# A Nanobody Against a Single-Stranded DNA-Binding Protein: A Worked Example

The target is single-stranded DNA-binding protein.

Target sequence: MNNVVLIGRLTKDPELRYIPQSETAVANFTLAVDRPLAKEKTADFIRIVAFGKTAELCERFLVKGRLVGVQGRIQTGSFKAQSGETKYTTEVYADRVEFLEWGDKGGSDNEERKTKPSQMIPEGFQALEDDDDIPF

Starting nanobody, numbered sequentially from its first residue: QVQLQESGGGLVQAGGSLRLSCAASGSIFSNMSMGWYRQAPGKEREQVAGINSFGATAYADSVKGRFTISRDNDTVYLQMNSLKPEDTAVYYCAAAPMLTPPYFDEDFYWGQGTQVTVSS

The predicted pose of the binder on its target:
């Protein structure tokens, strides 16, 4: 069994891309998930991937700082960096993404969210991950 | 159509308790995130509590430890304890669109509101 339940805030607005062959939407975002009982205020930064209409809705409705619940599965992977080093990835593939907050200061609740520019993902829906050191 | 109906508001003395209920008339609410908002006179509307389809909750700092959100399929509750005059507001039930299957609607839903008045 592979099942993860997370509650956290987006560190940035979601990034939306499309797989060229199938035109499947892929959204990437990172959740900051607080560590309970930590000596200092700390968070884990967990990459989330969503597919299809869920990806499009995430890009449309989620913004930096939004609190969400995510249920999904851990997906591991690896790739060769330009340096030749093998880099390992750990992501959560979202089965559910649900609001916990949606009314923002400033009255944006029922207004359309800004649409972010889309990118096509040239060779698959898993993008290369260049940032392995900074939480966002 | 999805409709939200609040009940349980009223006048209460400081330190008292009230329980708000929000009945949903649509069959889809068990899959939606639900929440409570409030708006006091002259202030912006603020979220008080939220609960998602698998029972995760969130609270505004101003109500943590005093208010509890819960749900039972088609009904969402807000138990409000240790009420203060600052809690005086119109309280609104709300529902957020589904971001995952099954997709039903891309709109947010709001109830008409129920008045809560806390006297000194």
């Amino acid at each position: 069994m592979n099942n993860v339940v997370l509650i956290g805030r987006l560190t940035k607005d979601p990034e939306l891309r499309y797989i060229p062959q199938s035109e499947t939407a892929v959204a990437n975002f990172t959740l900051a998930v607080d560590r309970p009982l930590a000596k200092e205020k700390t968070a884990d930064f967990i990459r989330i991937v969503a597919f299809g209409k869920t990806a499009e809705l995430c890009e449309r409705f989620l913004v930096k700082g939004r609190l969400v619940g995510v249920q999904g599965r851990i997906q591991t992977g690896s790739f060769k960096a330009q340096s030749g080093e093998t880099k390992y990835t750990t992501e959560v593939y979202a089965d559910r993404v649900e609001f916990l907050e949606w009314g923002d200061k400033g009255g944006s609740d029922n207004e359309e969210r800004k649409t972010k520019p889309s990118q096509m993902i040239p060779e698959g829906f898993q993008a290369l991950e260049d940032d392995d050191d900074i939480p966002f | 159509q999805v409709q939200l109906q609040e009940s349980g508001g009223g006048l209460v003395q400081a330190g008292g308790s009230l329980r708000l209920s929000c009945a949903a008339s649509g069959s889809i609410f068990s899959n939606m995130s639900m929440g409570w908002y409030r708006q006091a006179p002259g202030k912006e509307r603020e979220q008080v509590a939220g609960i998602n389809s698998f029972g995760a909750t969130a609270y505004a700092d101003s109500v943590k430890g005093r208010f509890t959100i819960s749900r039972d399929n088609d009904t969402v509750y807000l138990q409000m304890n240790s009420l203060k005059p600052e809690d005086t507001a119109v309280y609104y039930c709300a529902a957020a669109p589904m971001l995952t299957p099954p997709y039903f609607d891309e709109d947010f839903y709001w109830g008409q509101g129920t008045q809560v008045t806390v006297s000194s």

The structures and binding effects described here are all computed rather than measured, and any of them could be wrong.

1. The first design carries S53T/P101D/F104E. In the starting nanobody, S53 in CDR2 hydrogen-bonds to the target's E98 through both its backbone and its side chain. P101, in CDR3, makes only marginal contact with the target's T54, and F104, also in CDR3, has no lasting contact. Scoring S53T/P101D/F104E suggests better binding to the target, so all three substitutions enter the template. In the model, T53 keeps both hydrogen bonds and adds packing against E98. D101 lies against the target's K53 and makes a backbone hydrogen bond to T54, while E104 still touches nothing steadily. An acid beside a lysine is a favorable pairing of charges, which may contribute, but the three changes were made together and cannot be ranked.

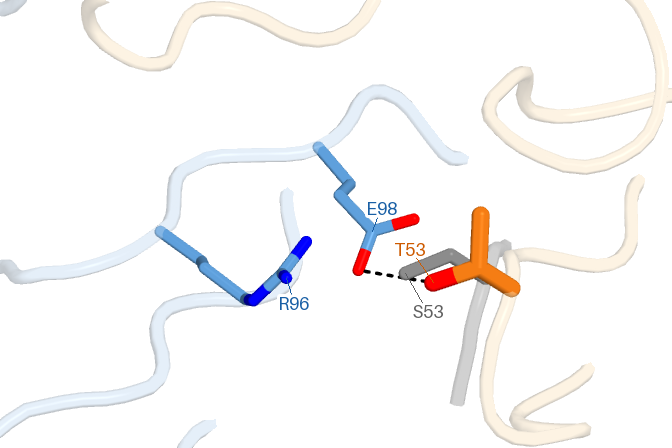
S53T in CDR2, with the old side chain in gray, the new one in orange, and the target's R96 and E98 in blue. Dashes in these pictures mark polar contacts in a single prediction; the description keeps to bonds found in a majority of the models.

2. The next design is S33W/D101Q/E106Y. S33, in CDR1, hydrogen-bonds to the backbone of the target's F99 and packs against that residue. D101 has the contacts with K53 and T54 just described, and E106 in CDR3 forms salt bridges with the target's K53 and R60 while packing on L57. If S33W/D101Q/E106Y is made, binding to the target is likely to be far poorer, and the template stands. The model settles on no reliable arrangement, so there are no new contacts to read. Two acids facing basic residues are lost at once, which may matter, though the bulky tryptophan could be equally to blame.

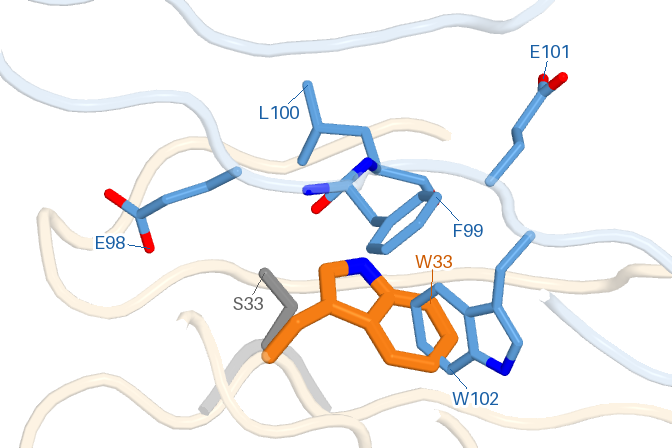
S33W in CDR1, placed on the template's pose beside the target's E98, F99, L100, E101 and W102.

3. This design combines M34I/G35L/N52H. M34 and G35, both in CDR1, make only slight contact with the target's W102. N52 in CDR2 packs against the target's E98 and L100. For M34I/G35L/N52H, predicted binding to the target is far lower, and none of the three is kept. Again the computed complex is too uncertain to supply contacts for the new residues. Replacing glycine with leucine adds considerable bulk near W102, a possible source of trouble, but the design does not separate it from the other two substitutions.

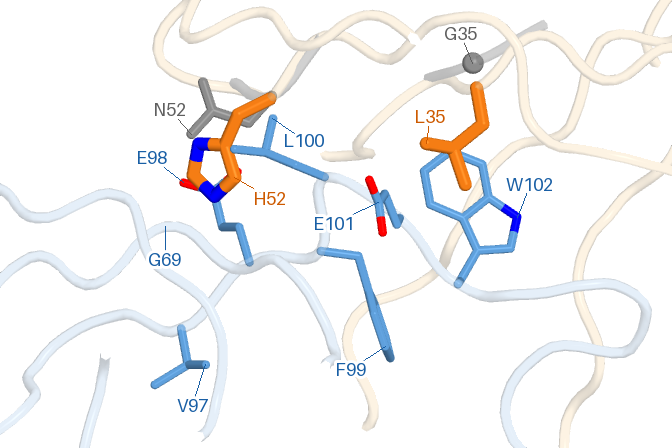
G35L and N52H, placed on the template's pose near the target's G69, V97, E98, F99, L100, E101 and W102.

4. A single substitution follows in CDR3, where M98 packs on the target's R96 and E98. Change: M98V. Predicted effect on the binder's hold on the target: tighter. V98 joins the template. It packs on the same two target residues as methionine did, and the binder's Y103 now also packs on the target's L57. Since the direct contacts hardly differ, they do not explain the gain; valine's more compact side chain may simply suit the space better.

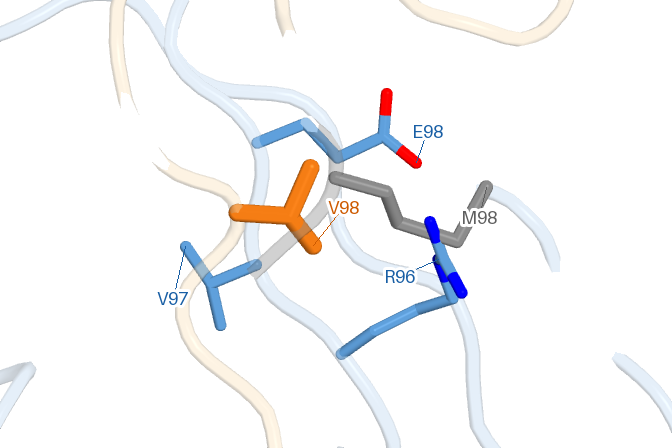
M98V in CDR3, with the target's R96, V97 and E98.

5. The next substitution is A58V, in CDR2, where the alanine only grazes the target's L67 and L100. Scoring A58V suggests practically unchanged binding to the target, and the template keeps its alanine. V58 does pack on L67 and L100, as a larger nonpolar side chain might be expected to do. Elsewhere, Y37 gains a hydrogen bond to the backbone of W102, but Q47 loses one to that same backbone and F54 no longer packs on the target's I7. The new contacts may be offset by those given up.

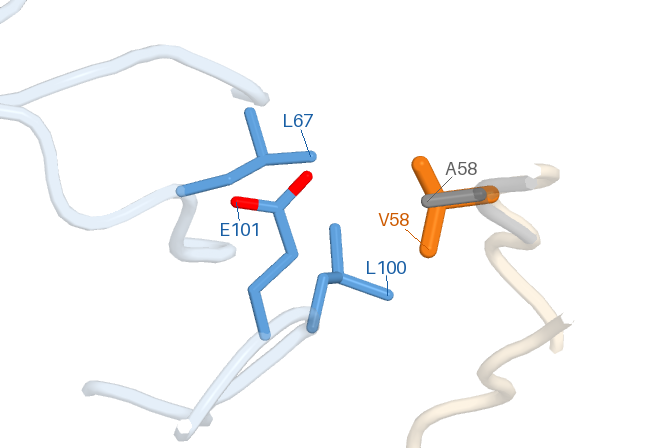
A58V in CDR2, with the target's L67, L100 and E101.

6. This design carries S33D/L99V/E106R. S33 holds F99 as before, and E106 keeps its salt bridges to K53 and R60. L99, in CDR3, is surrounded by the target's L57, C58, F61, L62, V97 and F99, and pairs with V97 through a backbone-to-backbone hydrogen bond. If S33D/L99V/E106R is made, binding to the target is likely to be much poorer, and the template is unchanged. No trustworthy pose emerges for the new side chains. An arginine facing K53 and R60 would set like charges against each other, a plausible penalty, but its share of the loss cannot be separated from the others.

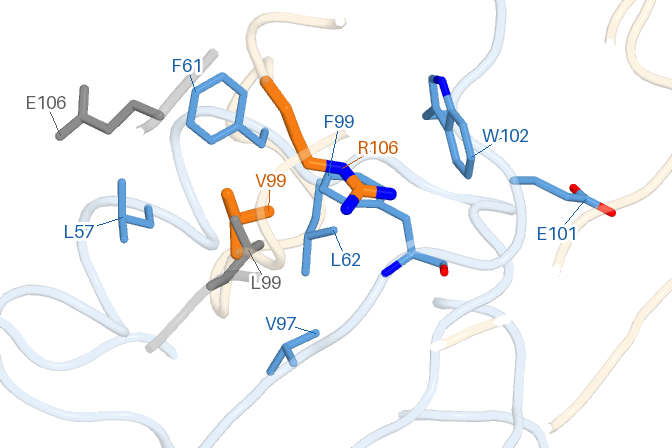
L99V and E106R, placed on the template's pose near the target's L57, F61, L62, V97, F99, E101 and W102.

7. Attention turns to F54 in CDR2, which packs on the target's V5, I7 and E98. The substitution is F54L. For F54L, predicted binding to the target is about steady, and the phenylalanine remains in the template. L54 keeps its contact with V5 but loses those with I7 and E98, and W110 of the binder lets go of the target's G106. In partial exchange, Q47 packs on the target's M120, while Y59 packs on E123 and forms a backbone-to-backbone hydrogen bond with I121. Leucine is still nonpolar, which may be enough at this spot.

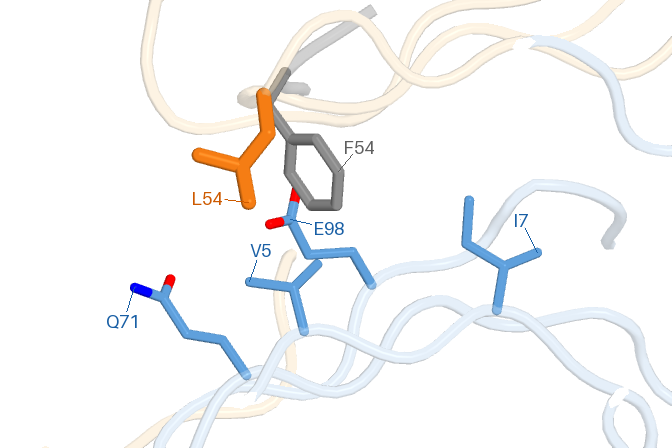
F54L in CDR2, with the target's V5, I7, Q71 and E98.

8. Three positions change together in the next design. S33 contacts F99, I51 in CDR2 comes only just within reach of the target's L100, and D101 packs on K53 with its backbone hydrogen-bonded to T54. Change: S33Y/I51S/D101K. Predicted effect on the binder's hold on the target: far looser. The template is retained. The model offers no dependable placement for the new residues. Lysine at 101 would bring a positive charge toward the target's K53, which is probably unfavorable, though the other two substitutions may also contribute.

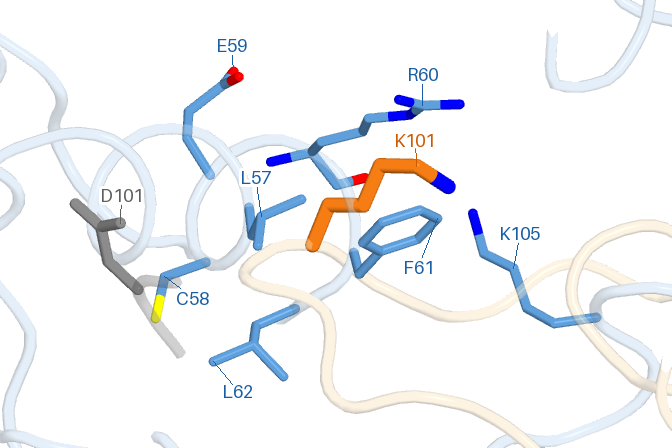
D101K in CDR3, placed on the template's pose near the target's L57, C58, E59, R60, F61, L62 and K105.

9. The design here is S33W/Y103I/F108S. S33 again holds F99. Y103, in CDR3, packs on the target's K53 and L57, and F108, also in CDR3, packs on F61, F99, W102, K105 and G106. Scoring S33W/Y103I/F108S suggests far poorer binding to the target, so nothing is carried forward. The predicted complex is too unsure to show what the new side chains touch. Serine is small and polar where phenylalanine had met several nonpolar residues, a likely weakness, but one that this combination does not isolate.

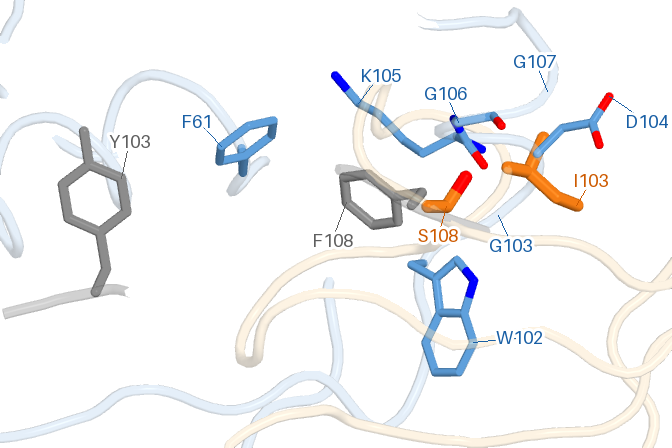
Y103I and F108S, placed on the template's pose near the target's F61, W102, G103, D104, K105, G106 and G107.

10. E106 is now changed by itself. It forms salt bridges with the target's K53 and R60 and packs on L57; the substitution is E106A. If E106A is made, binding to the target is likely to be comparable, and the template keeps E106. A106 packs on the target's F61 instead, and W110 loses its contact with G106. Losing both salt bridges at so little predicted cost suggests that they add little net binding here.

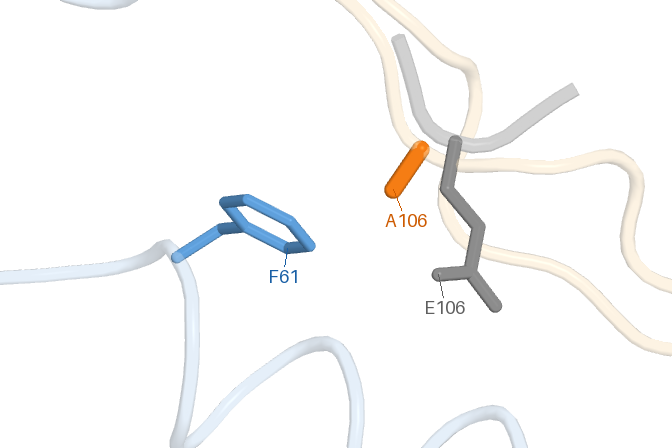
E106A in CDR3, with the target's F61.

11. This design is T53S/V98M/D101P, which restores the starting residues at three positions while leaving E104 in place. T53 hydrogen-bonds to E98 through backbone and side chain and packs on it, V98 packs on R96 and E98, and D101 contacts K53 and T54. For T53S/V98M/D101P, predicted binding to the target is far lower, and the template holds. S53 keeps its hydrogen bonds to E98 and adds one to R96, but its packing is gone. M98 now only brushes L57, and P101 only brushes T54. L99 loses its contact with C58 and its backbone pairing with V97, although it regains a backbone hydrogen bond to T54. Removing the acid near K53 may be part of the loss, which belongs to the three changes jointly.

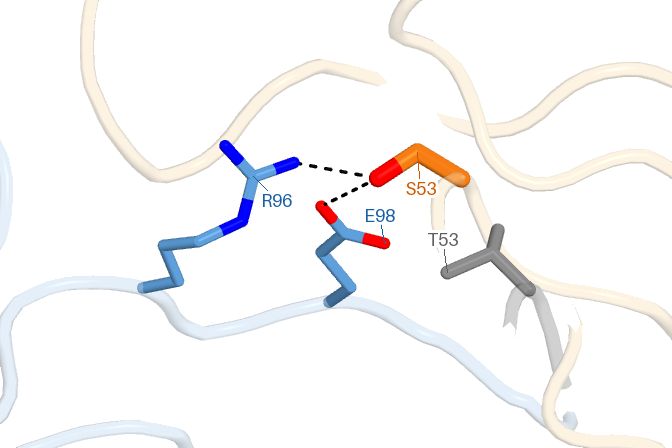
T53S in CDR2, with the target's R96 and E98.

12. D107, in CDR3, forms a salt bridge with the target's R113. Change: D107E. Predicted effect on the binder's hold on the target: neither appreciably tighter nor looser. The aspartate stays in the template. Glutamate has the same charge but a longer side chain, and in the model it finds no lasting partner; F108 also gives up its contact with G106. The salt bridge to R113 therefore appears to matter little.

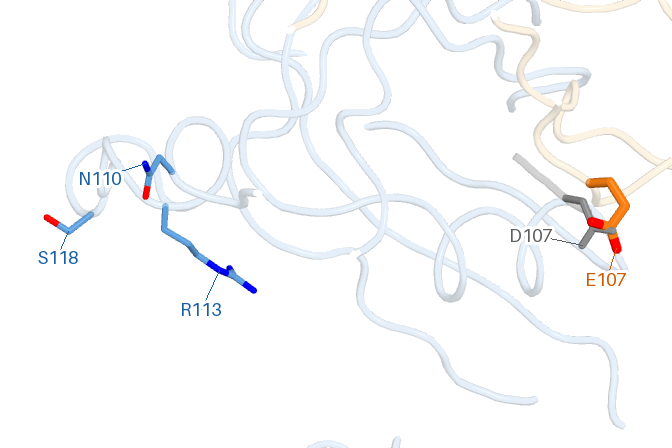
D107E in CDR3, with the target's N110, R113 and S118.

13. Position 98 is revisited with V98Y. The valine packs on the target's R96 and E98. Scoring V98Y suggests far poorer binding to the target, and V98 remains. Y98 packs on those same two residues, so its direct contacts do not account for the size of the drop. E106 stops packing on L57 and W110 on G106, which may mean that the larger ring disturbs the rest of the loop.

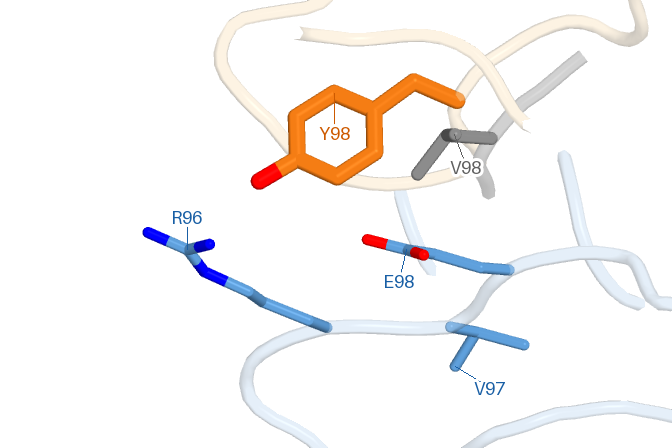
V98Y in CDR3, with the target's R96, V97 and E98.

14. A96, in CDR3, packs on the target's F99 and W102, and the substitution is A96V. If A96V is made, binding to the target is likely to be poorer, so the alanine is kept. V96 touches the same pair of aromatic residues. However, P97 loses its packing on F99, and E106 loses both its salt bridge to K53 and its packing on L57. Valine's extra bulk may push these neighbors out of place.

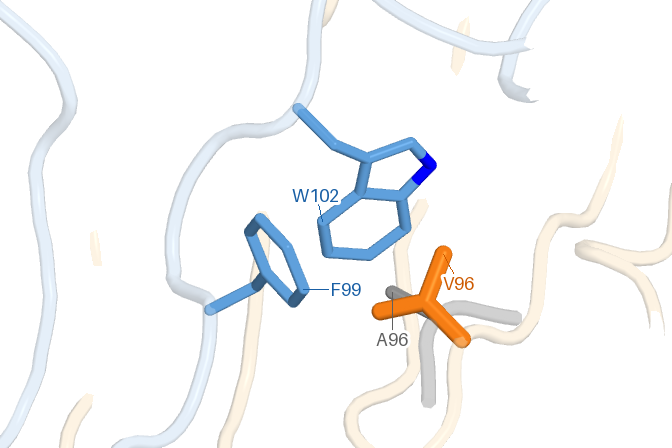
A96V in CDR3, with the target's F99 and W102.

15. Y103 is next changed alone, to Y103A. The tyrosine packs on the target's K53 and L57. For Y103A, predicted binding to the target is higher, and A103 enters the template. It still packs on K53 but no longer reaches L57. The side chain of D101 gains a hydrogen bond to the backbone of K53, while T100 loses one to the backbone of D95. The smaller residue may give D101 more freedom to meet K53.

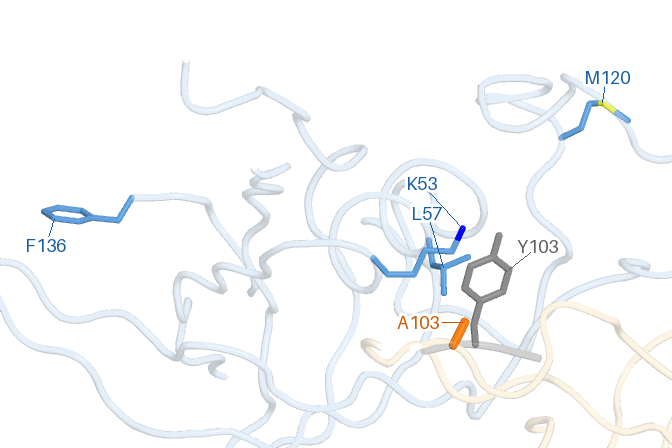
Y103A in CDR3, with the target's K53, L57, M120 and F136.

16. The design F54W/E106L/F108L changes three contact residues. F54 packs on V5, I7 and E98; E106 bridges K53 and R60 and packs on L57; F108 packs on F61, F99, W102 and G106. Change: F54W/E106L/F108L. Predicted effect on the binder's hold on the target: looser. The template is not altered. W54 spreads over V5, G69, V70, Q71 and E98, and L106 packs on L57 and F61, but L108 keeps only W102. D101 also loses its hydrogen bond to K53's backbone, and A103 its packing there. The shrunken contact at 108 may contribute, though the three substitutions cannot be judged separately.

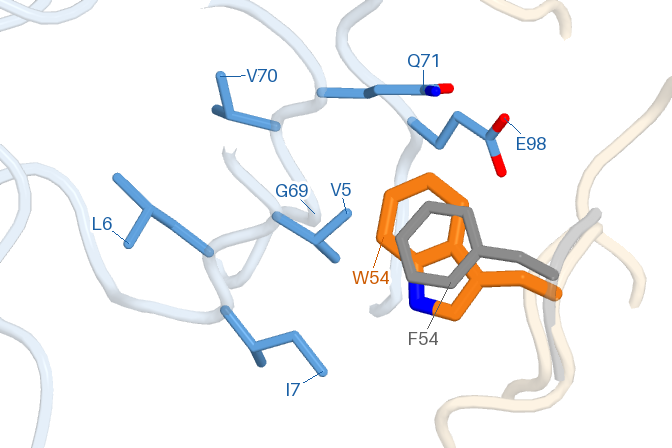
F54W in CDR2, with the target's V5, L6, I7, G69, V70, Q71 and E98.

The best design overall is the template reached with Y103A. It differs from the starting nanobody by S53T, M98V, P101D, Y103A and F104E, and its predicted binding is far better.

Final nanobody: QVQLQESGGGLVQAGGSLRLSCAASGSIFSNMSMGWYRQAPGKEREQVAGINTFGATAYADSVKGRFTISRDNDTVYLQMNSLKPEDTAVYYCAAAPVLTDPAEDEDFYWGQGTQVTVSS

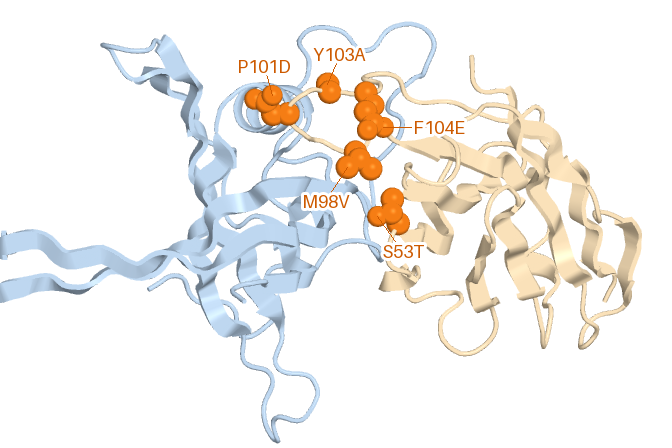
The whole final complex, with the target in pale blue, the binder in pale orange, and the side chains that differ from the start shown as orange spheres.

**What this target wants from a binder**

The predictions favor a binder whose CDR3 fills the nonpolar surface formed by the target's L57, F61, V97, F99 and W102. L99 and F108 supply the larger nonpolar side chains. Every design that altered either one was predicted to bind worse, but always alongside other changes, so keeping them is prudent rather than proven. Between them, position 96 favors a small residue: alanine is predicted to do better than valine there.

Position 98 gives the clearest lesson. Compact valine is predicted to beat methionine, and tyrosine is far worse, even though all three can touch R96 and E98. Position 103 also favors a small side chain, since alanine is predicted to improve on tyrosine. A longer list of contacts is therefore no guarantee of a better design.

Near K53, an acid at 101 looks favorable. Designs replacing it with glutamine, lysine or proline all fared far worse, though never with that change alone. Not every charge pair is equally valuable: E106 can become alanine, and D107 glutamate, with little predicted effect.

In CDR2, threonine at 53 suits E98, offering both hydrogen bonding and packing, although its benefit was never isolated. Position 54 accepts phenylalanine or leucine about equally, and position 58 accepts alanine or valine. In CDR1, small, polar S33 is best left alone on present evidence: designs placing tryptophan, tyrosine or aspartate there were all predicted to be far worse, always in company with other substitutions.

What the predictions advise against, then, is added bulk at 96 and 98, and, less certainly, positive charge facing K53 and R60 or the loss of large nonpolar side chains at 99 and 108.